# Edits to a minibinder against transcription elongation factor GreA

The target was transcription elongation factor GreA from Eubacteriales.

Target sequence: MSQSKISASTKKKLEEELEYLISVGREEIAQKIKEARSFGDLSENSEYDEAKNEQAKLEAKISKLEDMINNSIVIADDELSSEEVGLGCIVKLKDLNKNVELQYSIVSSFEANPSEGKISDQSPLGKLMLGKKVGAVVELAAVNRKFEILEISLQ

Starting binder sequence: SEEEEGEGEEEEEEEEEFEEELFRPVLAYDRNQLREMARELRRKYGPLGLTIRVEDRGDEYRIIVRFRKKEYEYEIPKENPEELKLRVREFGQ

Predicted structure:
């Protein structure tokens, strides 16, 4: 991992997401598992299997957030490079195949809302752009699309 | 120009627009929001015959979309979602 630097505001948002997952998220999953068990024999209960899968995903996400928070170096926003795409950036890019400009904020999974232009670093496009600089051309080869990063800013 | 002749052209334009509408959400959603994505697409395109299924295959998510005569199959690795794959094929009757 070549990137472990985050702004203070980003760290606060990650801590809020972690708190939400630990409190609300765990309770919701526990309730789903309890309800799935109440439907009888678990050997053919797809709702139970699905709930257990969601539990595993939740716990992995919690562990990942804990690692990010505990192992990150908090730096001033000026030092979070507007030179590279990272969490907390706003990225303006151009779809070179459609000749249209797009703008996304790269946010935590908790804040992700693609309809508002907020995508997480775990989305395909967010992950593709991480670590890239203005002028970089990135490609999703499977769909034959290229994007050029036009601008990177914070917040 | 060829709009009146174009029942086939209208379907092609709708299909290209649908493919773009599908492409952007699949690239933009967090892996934990794929069910939400599926709900949005069903709401918008379900009346037109779209079906969509999201499968967790362990190391990847698999999204299978059927619309009219085409099936779109995305494979999105959990660790490297930017390395997603897409397969498109037509269904015969």
């Amino acid at each position: 991992m070549s990137q472990s630097k985050i702004s203070a505001s980003t760290k606060k948002k990650l801590e809020e997401e972690l708190e939400y997952l630990i409190s609300v998220g765990r309770e919701e999953i526990a309730q789903k598992i309890k309800e799935a068990r109440s439907f009888g024999d678990l050997s053919e209960n797809s709702e139970y299997d699905e709930a257990k899968n969601e539990q595993a995903k939740l716990e992995a996400k919690i562990s990942k957030l804990e690692d990010m928070i505990n192992n990150s170096i908090v730096i001033a926003d000026d030092e979070l490079s507007s030179e590279e795409v990272g969490l907390g950036c706003i990225v303006k890019l151009k779809d070179l195949n459609k000749n249209v400009e797009l703008q996304y904020s790269i946010v935590s999974s908790f804040e992700a809302n693609p309809s508002e232009g907020k995508i997480s670093d775990q989305s395909p496009l967010g992950k593709l752009m991480l670590g890239k600089k203005v002028g970089a051309v990135v490609e999703l080869a499977a769909v034959n699309r290229k994007f050029e990063i036009l601008e990177i800013s914070l917040q | 120009s060829e709009e009146e002749e174009g029942e086939g052209e209208e379907e092609e334009e709708e299909e290209e627009e649908f493919e773009e509408e599908l492409f952007r959400p699949v690239l933009a959603y967090d892996r934990n929001q794929l069910r939400e994505m599926a709900r949005e697409l069903r709401r918008k395109y379900g009346p037109l015959g779209l079906t969509i299924r999201v499968e967790d295959r362990g190391d990847e998510y698999r999204i299978i979309v059927r619309f009219r005569k085409k099936e779109y199959e995305y494979e999105i690795p959990k660790e490297n979602p930017e390395e997603l794959k897409l397969r498109v094929r037509e269904f015969g009757q």

All structures and binding effects described here were predicted by computation, and none was measured experimentally.

## S1G and Y29F

The candidate combining S1G and Y29F showed a predicted loss against the starting design, which was retained. Binder position 1 made no persistent target contact in either form. The binder's loop residue Y29 had rested against target P114, whereas F29, lacking the hydroxyl, only grazed target S123 and P124. Binder A28 gained contact with target I119. Losing the ring's contact with proline may have mattered, but the edits were not separated.

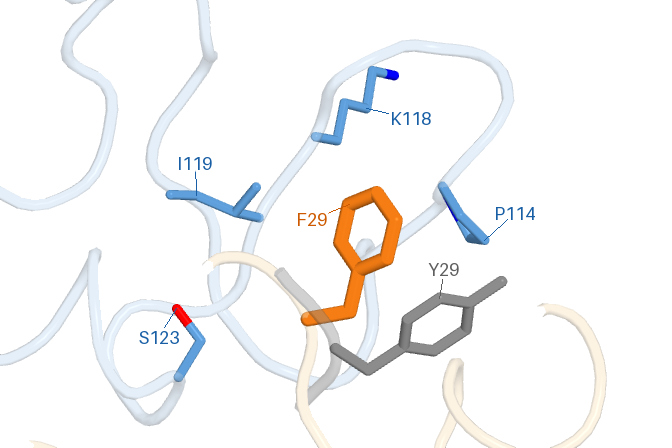
Y29F near target P114, K118, I119 and S123, with the old side chain in gray, the new one in orange and target residues in blue. Here and below, any dashes link polar atoms that lie close in one sampled model; a bond that most other predictions lack is treated as absent in the text.

## F23L and V26T

With F23L and V26T, both in the binder's first helix, predicted affinity decreased sharply, and the starting design was kept. F23 had lain against target V143, R145 and F147, while V26 only brushed target P124. The candidate could not be placed reliably, so its contacts were unknown. Removing an aromatic ring and making a neighboring position polar could each have contributed.

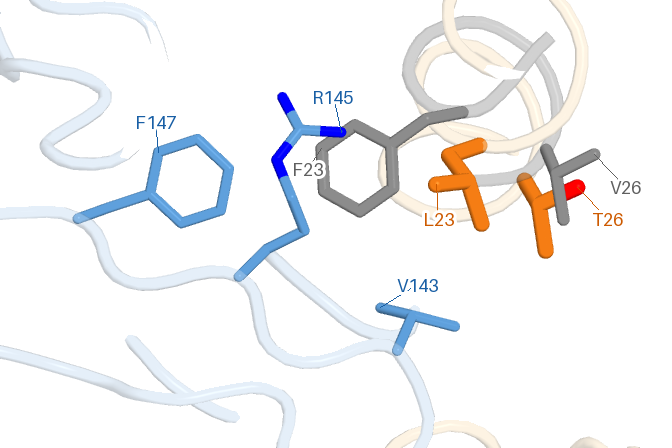
F23L and V26T with target V143, R145 and F147.

## E4L and R24L

E4L with R24L gave a predicted gain, and this candidate became the best design so far. Binder position 4, in a loop, had no lasting target contact before or after. In the first helix, R24 had lightly touched target L102, and L24 lightly touched both L102 and Y104. Leucine plausibly suited these hydrophobic strand residues better than a charged side chain, although the contacts were marginal and E4L may have contributed.

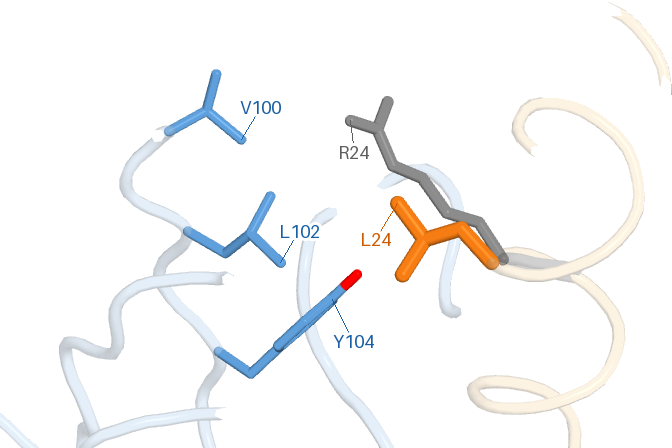
R24L beside target V100, L102 and Y104.

## F23Y and V26W

Predicted affinity was much lower with F23Y and V26W than for the best design so far, and neither edit was kept. Binder F23 had contacted target V143 and R145, whereas Y23 contacted R145 and F147. The much larger W26 still only skimmed target P124, and binder D30 lost its packing against target S120. The added hydroxyl or the added bulk may have disturbed the seating of the helix.

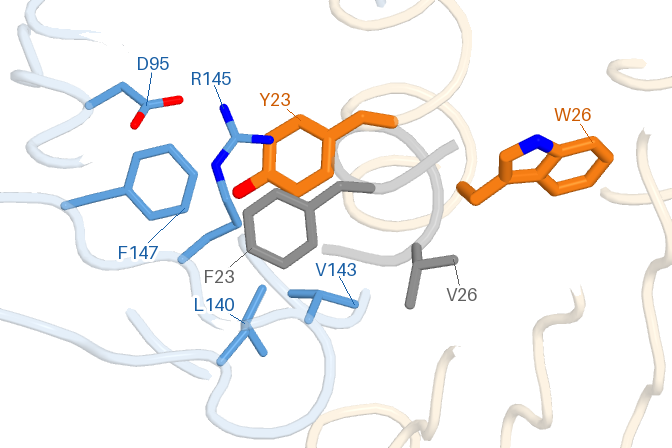
F23Y and V26W with target D95, L140, V143, R145 and F147.

## L24T and L27A

The pairing of L24T and L27A was predicted to be strongly deleterious and was discarded. Binder L27, in the first helix, had formed a backbone-to-backbone hydrogen bond with target L125 and set its side chain against target L140. A27 kept the bond but no longer reached L140, and T24 retained only a faint contact with target Y104. Both edits removed hydrophobic surface, for which the backbone bond apparently could not compensate.

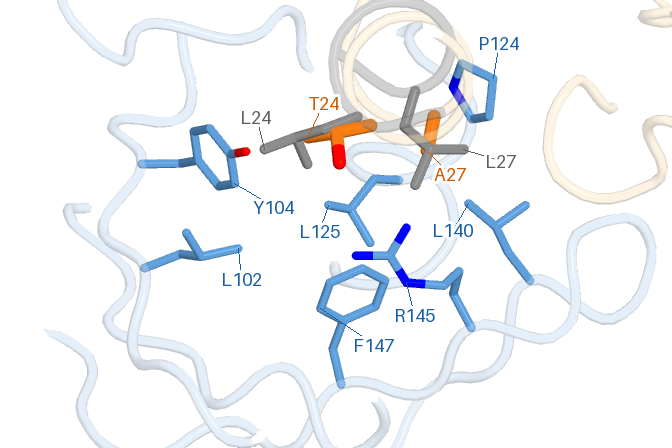
L24T and L27A among target L102, Y104, P124, L125 and L140.

## L24A and Y29F

L24A with Y29F reduced predicted binding, leaving the best design so far in place. The binder settled differently on the target. A24 had no stable contact, and F29 left target P114 for S109, A112, S120, Q122 and S123. Binder V26 took over the L125 hydrogen bond and L140 contact from L27 and also met target P124, while binder D30 lost its hydrogen bond to target S109. The phenyl ring's new surroundings were largely polar and may have suited it poorly.

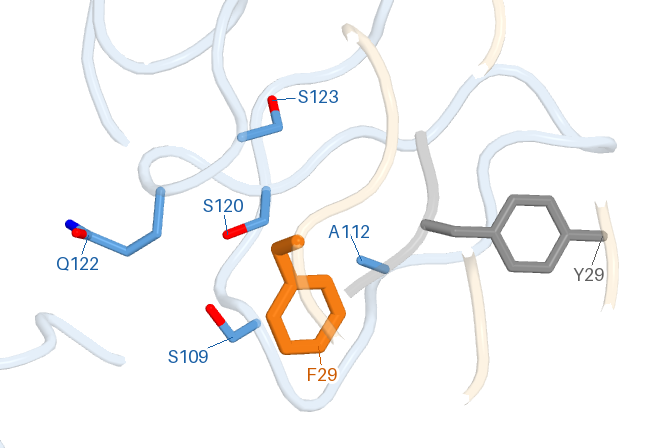
Y29F with target S109, A112, S120, Q122 and S123, the old binder superimposed on the new pose.

## L27N

On its own, L27N caused a large predicted loss and was not adopted. Binder L27 had supplied the backbone hydrogen bond to target L125 and the contact with L140. N27 made neither, forming a backbone hydrogen bond to target S123 instead. A polar amide was probably a poor match for this leucine-lined surface, consistent with a need for a substantial hydrophobic side chain.

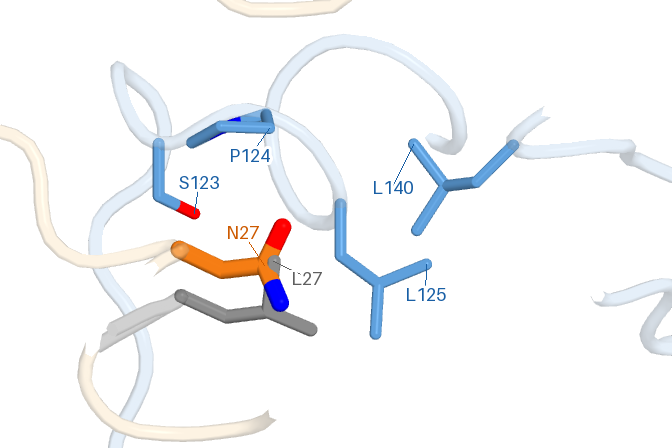
L27N near target S123, P124, L125 and L140, with the old binder overlaid on the new pose.

## L27K and E82R

Predicted affinity fell steeply with L27K and E82R, so both were dropped. No trustworthy binding arrangement emerged. In the best design so far, binder L27 met target L125 and L140, and the loop residue E82 lay against target K127 and L128. Lysine would bring charge to a hydrophobic site, and arginine would put a positive charge beside K127. Either could have been responsible.

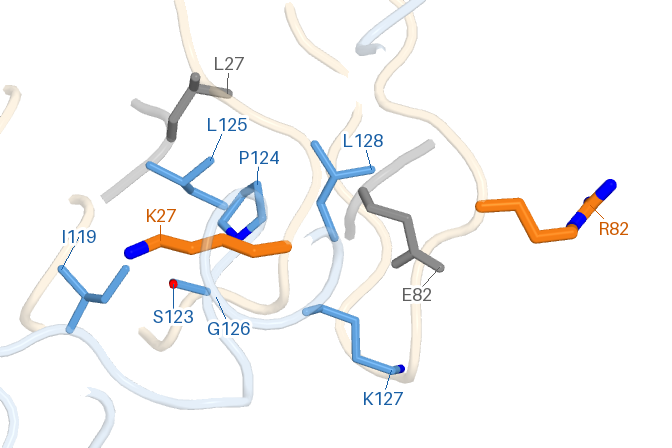
L27K and E82R near target S123, P124, L125, K127 and L128, with the candidate superimposed on the earlier design's pose.

## E82W

The single edit E82W was predicted to be beneficial and was carried forward with E4L and R24L. Like the glutamate, binder W82 contacted target K127 and L128, but its broad indole ring probably covered the leucine and the lysine's aliphatic stem better. Binder L84 gained contacts with target L140 and V143, and binder D30 with target Q122, while binder P81 lost contact with target S123.

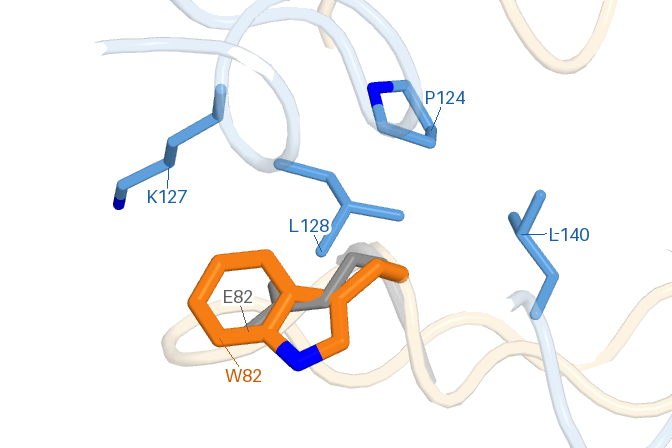
E82W with target P124, K127, L128 and L140, the old binder overlaid on the new pose.

## V26I and D30G

With V26I and D30G, predicted binding was essentially unchanged, and the best design so far was retained. The binder's loop residue D30 had hydrogen-bonded to target S120 and contacted Q122, whereas G30 only grazed that loop-and-strand region. I26, like valine, hardly reached target P124. Binder L24 gained contacts with target Y104 and P114, and L27 with P124, but binder L84 lost P124 and L140. These changes may have offset one another.

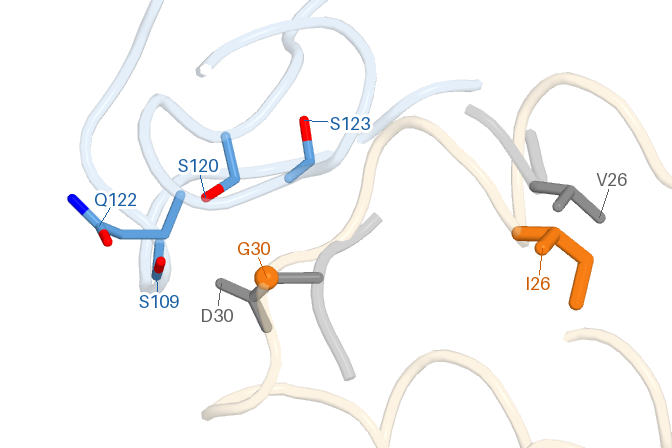
D30G and V26I with target S109, S120, Q122 and S123.

## D30G and K69R

Combining D30G with K69R produced a large predicted loss, and the candidate was set aside. Glycine again gave up the hydrogen bond to target S120, and binder loop position 69 made no sustained contact with either side chain. Binder L84 lost target L140 and V143, although binder F23 gained target F147. Compared with the preceding candidate, either V26I had masked a cost of D30G or K69R was harmful indirectly. The contacts did not distinguish these possibilities.

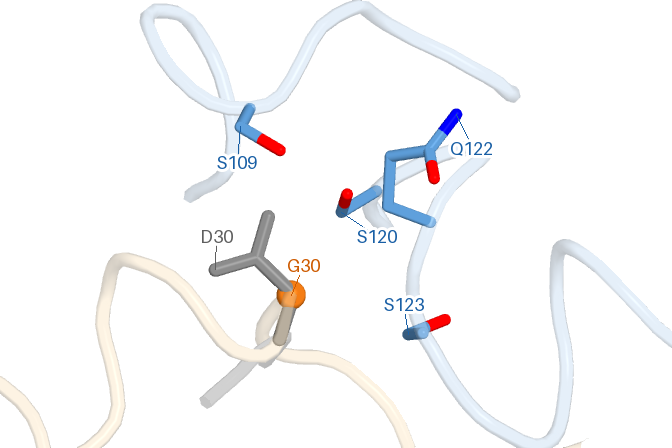
D30G beside target S109, S120, Q122 and S123.

## V65A and F91L

V65A and F91L together greatly reduced predicted binding and were not kept. Neither binder position, in the second strand and a loop respectively, contacted the target consistently before or after. Binder L84 nevertheless lost its contacts with target P124 and V143. Shrinking these hydrophobic side chains may have loosened the binder's own fold, though the contacts gave no direct explanation.

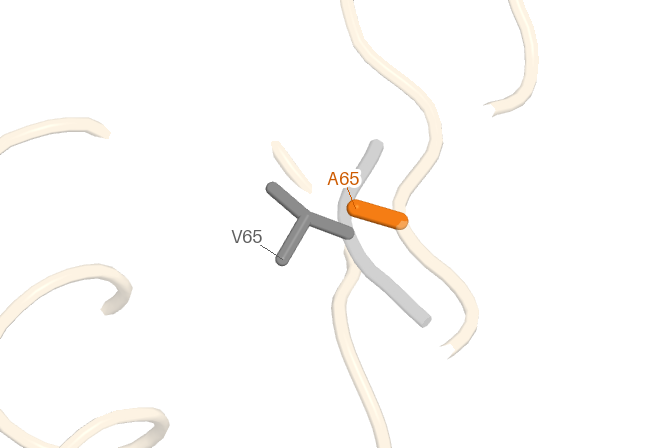
V65A, with no target residue close enough to be drawn.

## F23I and D30N

For F23I with D30N, predicted affinity was far below that of the best design so far, which stood. Binder I23 still met target V143 and R145, but without an aromatic face. N30 hydrogen-bonded to target S109 in place of S120 and lost contact with Q122. Binder Q33 gained packing against target A112, while binder L84 lost P124 and V143. Reaching the same partners at position 23 was therefore no guarantee, although the blame could not be assigned to one edit.

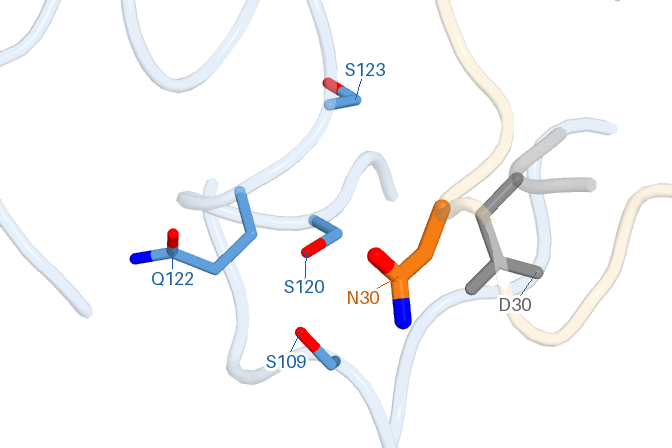
D30N with target S109, S120, Q122 and S123.

## P25S and V26I

Predicted affinity increased with P25S and V26I, and both edits joined the best design so far. Binder P25 had brushed target P114, whereas S25 had no persistent contact, and I26 remained only marginally in touch with target P124. The contacts did not explain the gain. Replacing proline restores a backbone amide hydrogen and might have relaxed the first helix, but neither edit was tested alone.

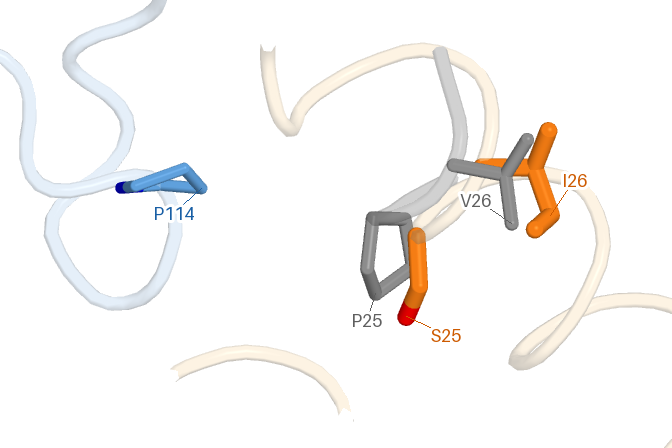
P25S and V26I near target P114.

## F23Y

F23Y alone was predicted to be highly deleterious and was rejected. Binder F23 had rested against target V143 and R145, but the tyrosine candidate yielded no dependable pose. A single added hydroxyl thus sufficed for the predicted loss. Together with the leucine and isoleucine candidates, this suggested a snug, largely nonpolar site suited to an unsubstituted phenyl ring.

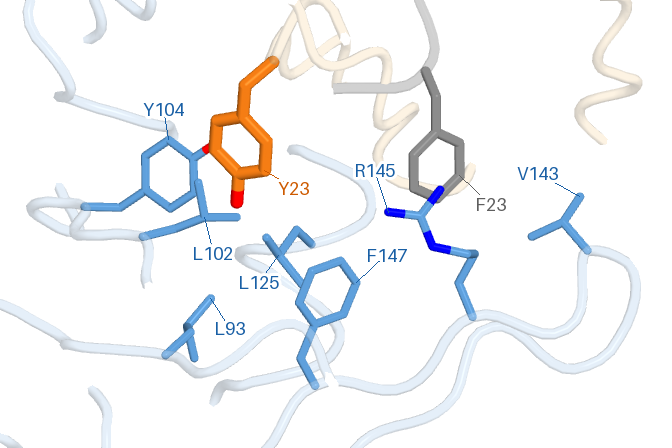
F23Y among target L93, L102, Y104, L125, V143, R145 and F147, with the candidate overlaid on the earlier design's pose.

## L84Y

A predicted loss followed L84Y, so the leucine was retained. The binder's loop residue L84 had nestled among target P124, L140 and V143, whereas Y84 contacted only A142. Binder E20 also lost its packing against target K98. The longer, rigid tyrosine probably could not fit the hydrophobic patch that leucine occupied.

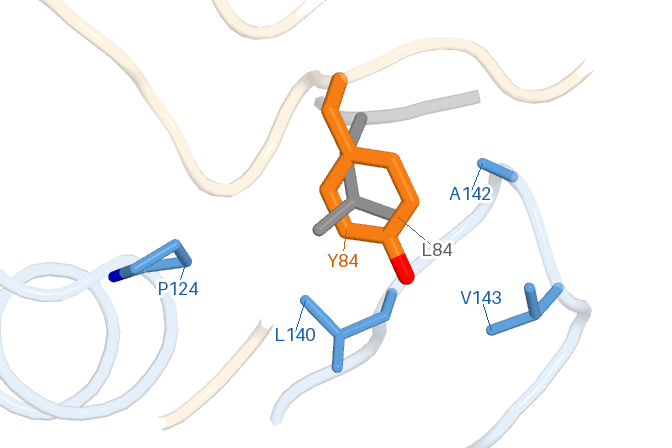
L84Y with target P124, L140, A142 and V143.

## D30H

D30H lowered predicted affinity and was not carried forward. In the best design so far, binder D30 hydrogen-bonded to target S109 and S120. H30 touched S109 and Q122 but formed neither bond, and binder Q33 lost its hydrogen bond to the backbone of target A112. New contacts from binder L27 to target S123 and from A28 to I119 did not compensate. Since glycine had been tolerated in one combination, the bulk of the ring may have mattered alongside the lost bonds.

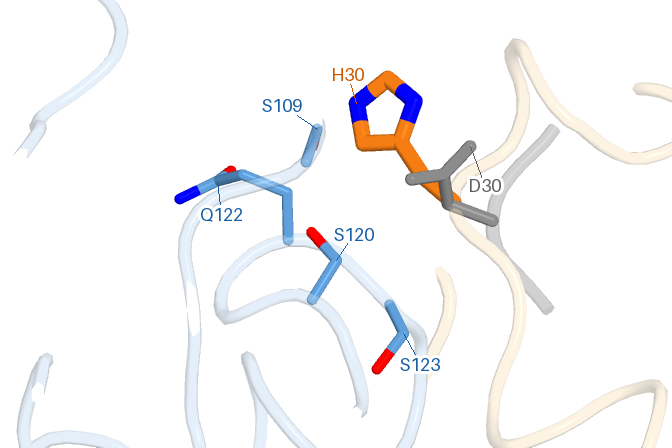
D30H beside target S109, S120, Q122 and S123.

## L24P and W82E

Predicted binding was reduced by L24P with W82E, and neither was adopted. Binder P24 lost the light contacts with target L102 and Y104, and proline may also have strained the helix. E82 still met target K127 and L128, but binder L84 lost L140 and binder F23 lost R145. A new salt bridge from binder E20 to target K98 did not make up the difference. The result agreed with the earlier predicted benefit of tryptophan, without isolating it.

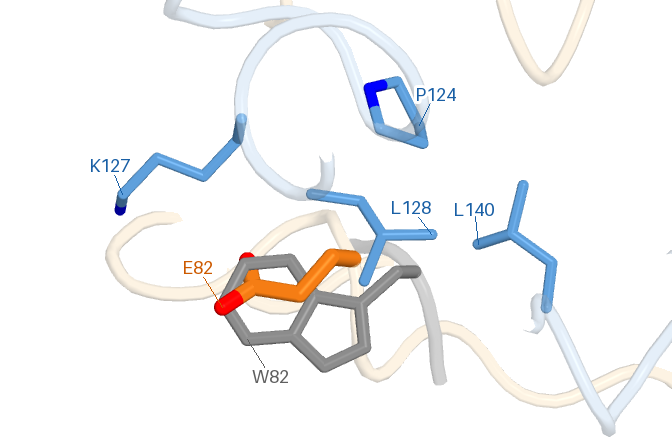
W82E with target P124, K127, L128 and L140.

## Final design

The best design overall carried E4L, R24L, P25S, V26I and E82W. Its predicted affinity was much higher than that of the starting design, and its interface was modelled with confidence.

Final binder sequence: SEELEGEGEEEEEEEEEFEEELFLSILAYDRNQLREMARELRRKYGPLGLTIRVEDRGDEYRIIVRFRKKEYEYEIPKENPWELKLRVREFGQ

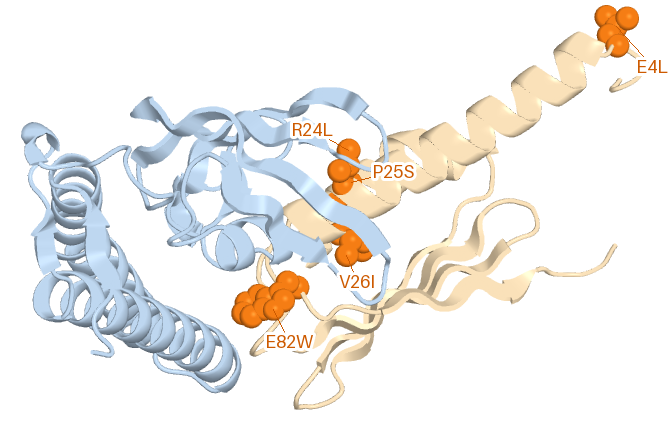
The final complex, with the target in pale blue, the binder in pale orange and side chains that differ from the start as orange spheres.

## What the predictions favored at this target

The predictions favored a hydrophobic center formed by binder F23 against target V143 and R145, L27 against L140 and F147 with a backbone hydrogen bond to L125, and L84 against P124, L140 and V143. Tryptophan at binder position 82, covering target K127 and L128, was the only edit to give a predicted gain by itself. Leucine at 24, serine at 25 and isoleucine at 26 were favored only in combinations.

Around this center, the predictions favored keeping binder Y29 against target P114 and a small hydrogen-bond acceptor, D30, beside target S109 and S120, although D30 was dispensable in one candidate. The final design also had a salt bridge from binder E20 to target R145, and hydrogen bonds from binder Q33 to the backbone of target A112 and from the backbone of binder E79 to target K127. These positions were never edited.

The predictions disfavored tyrosine at binder positions 23 and 84, asparagine at 27 and histidine at 30. Combined edits also argued against aliphatic replacements for F23, a small or charged residue at 27, and trimming the binder's hydrophobic residues away from the interface.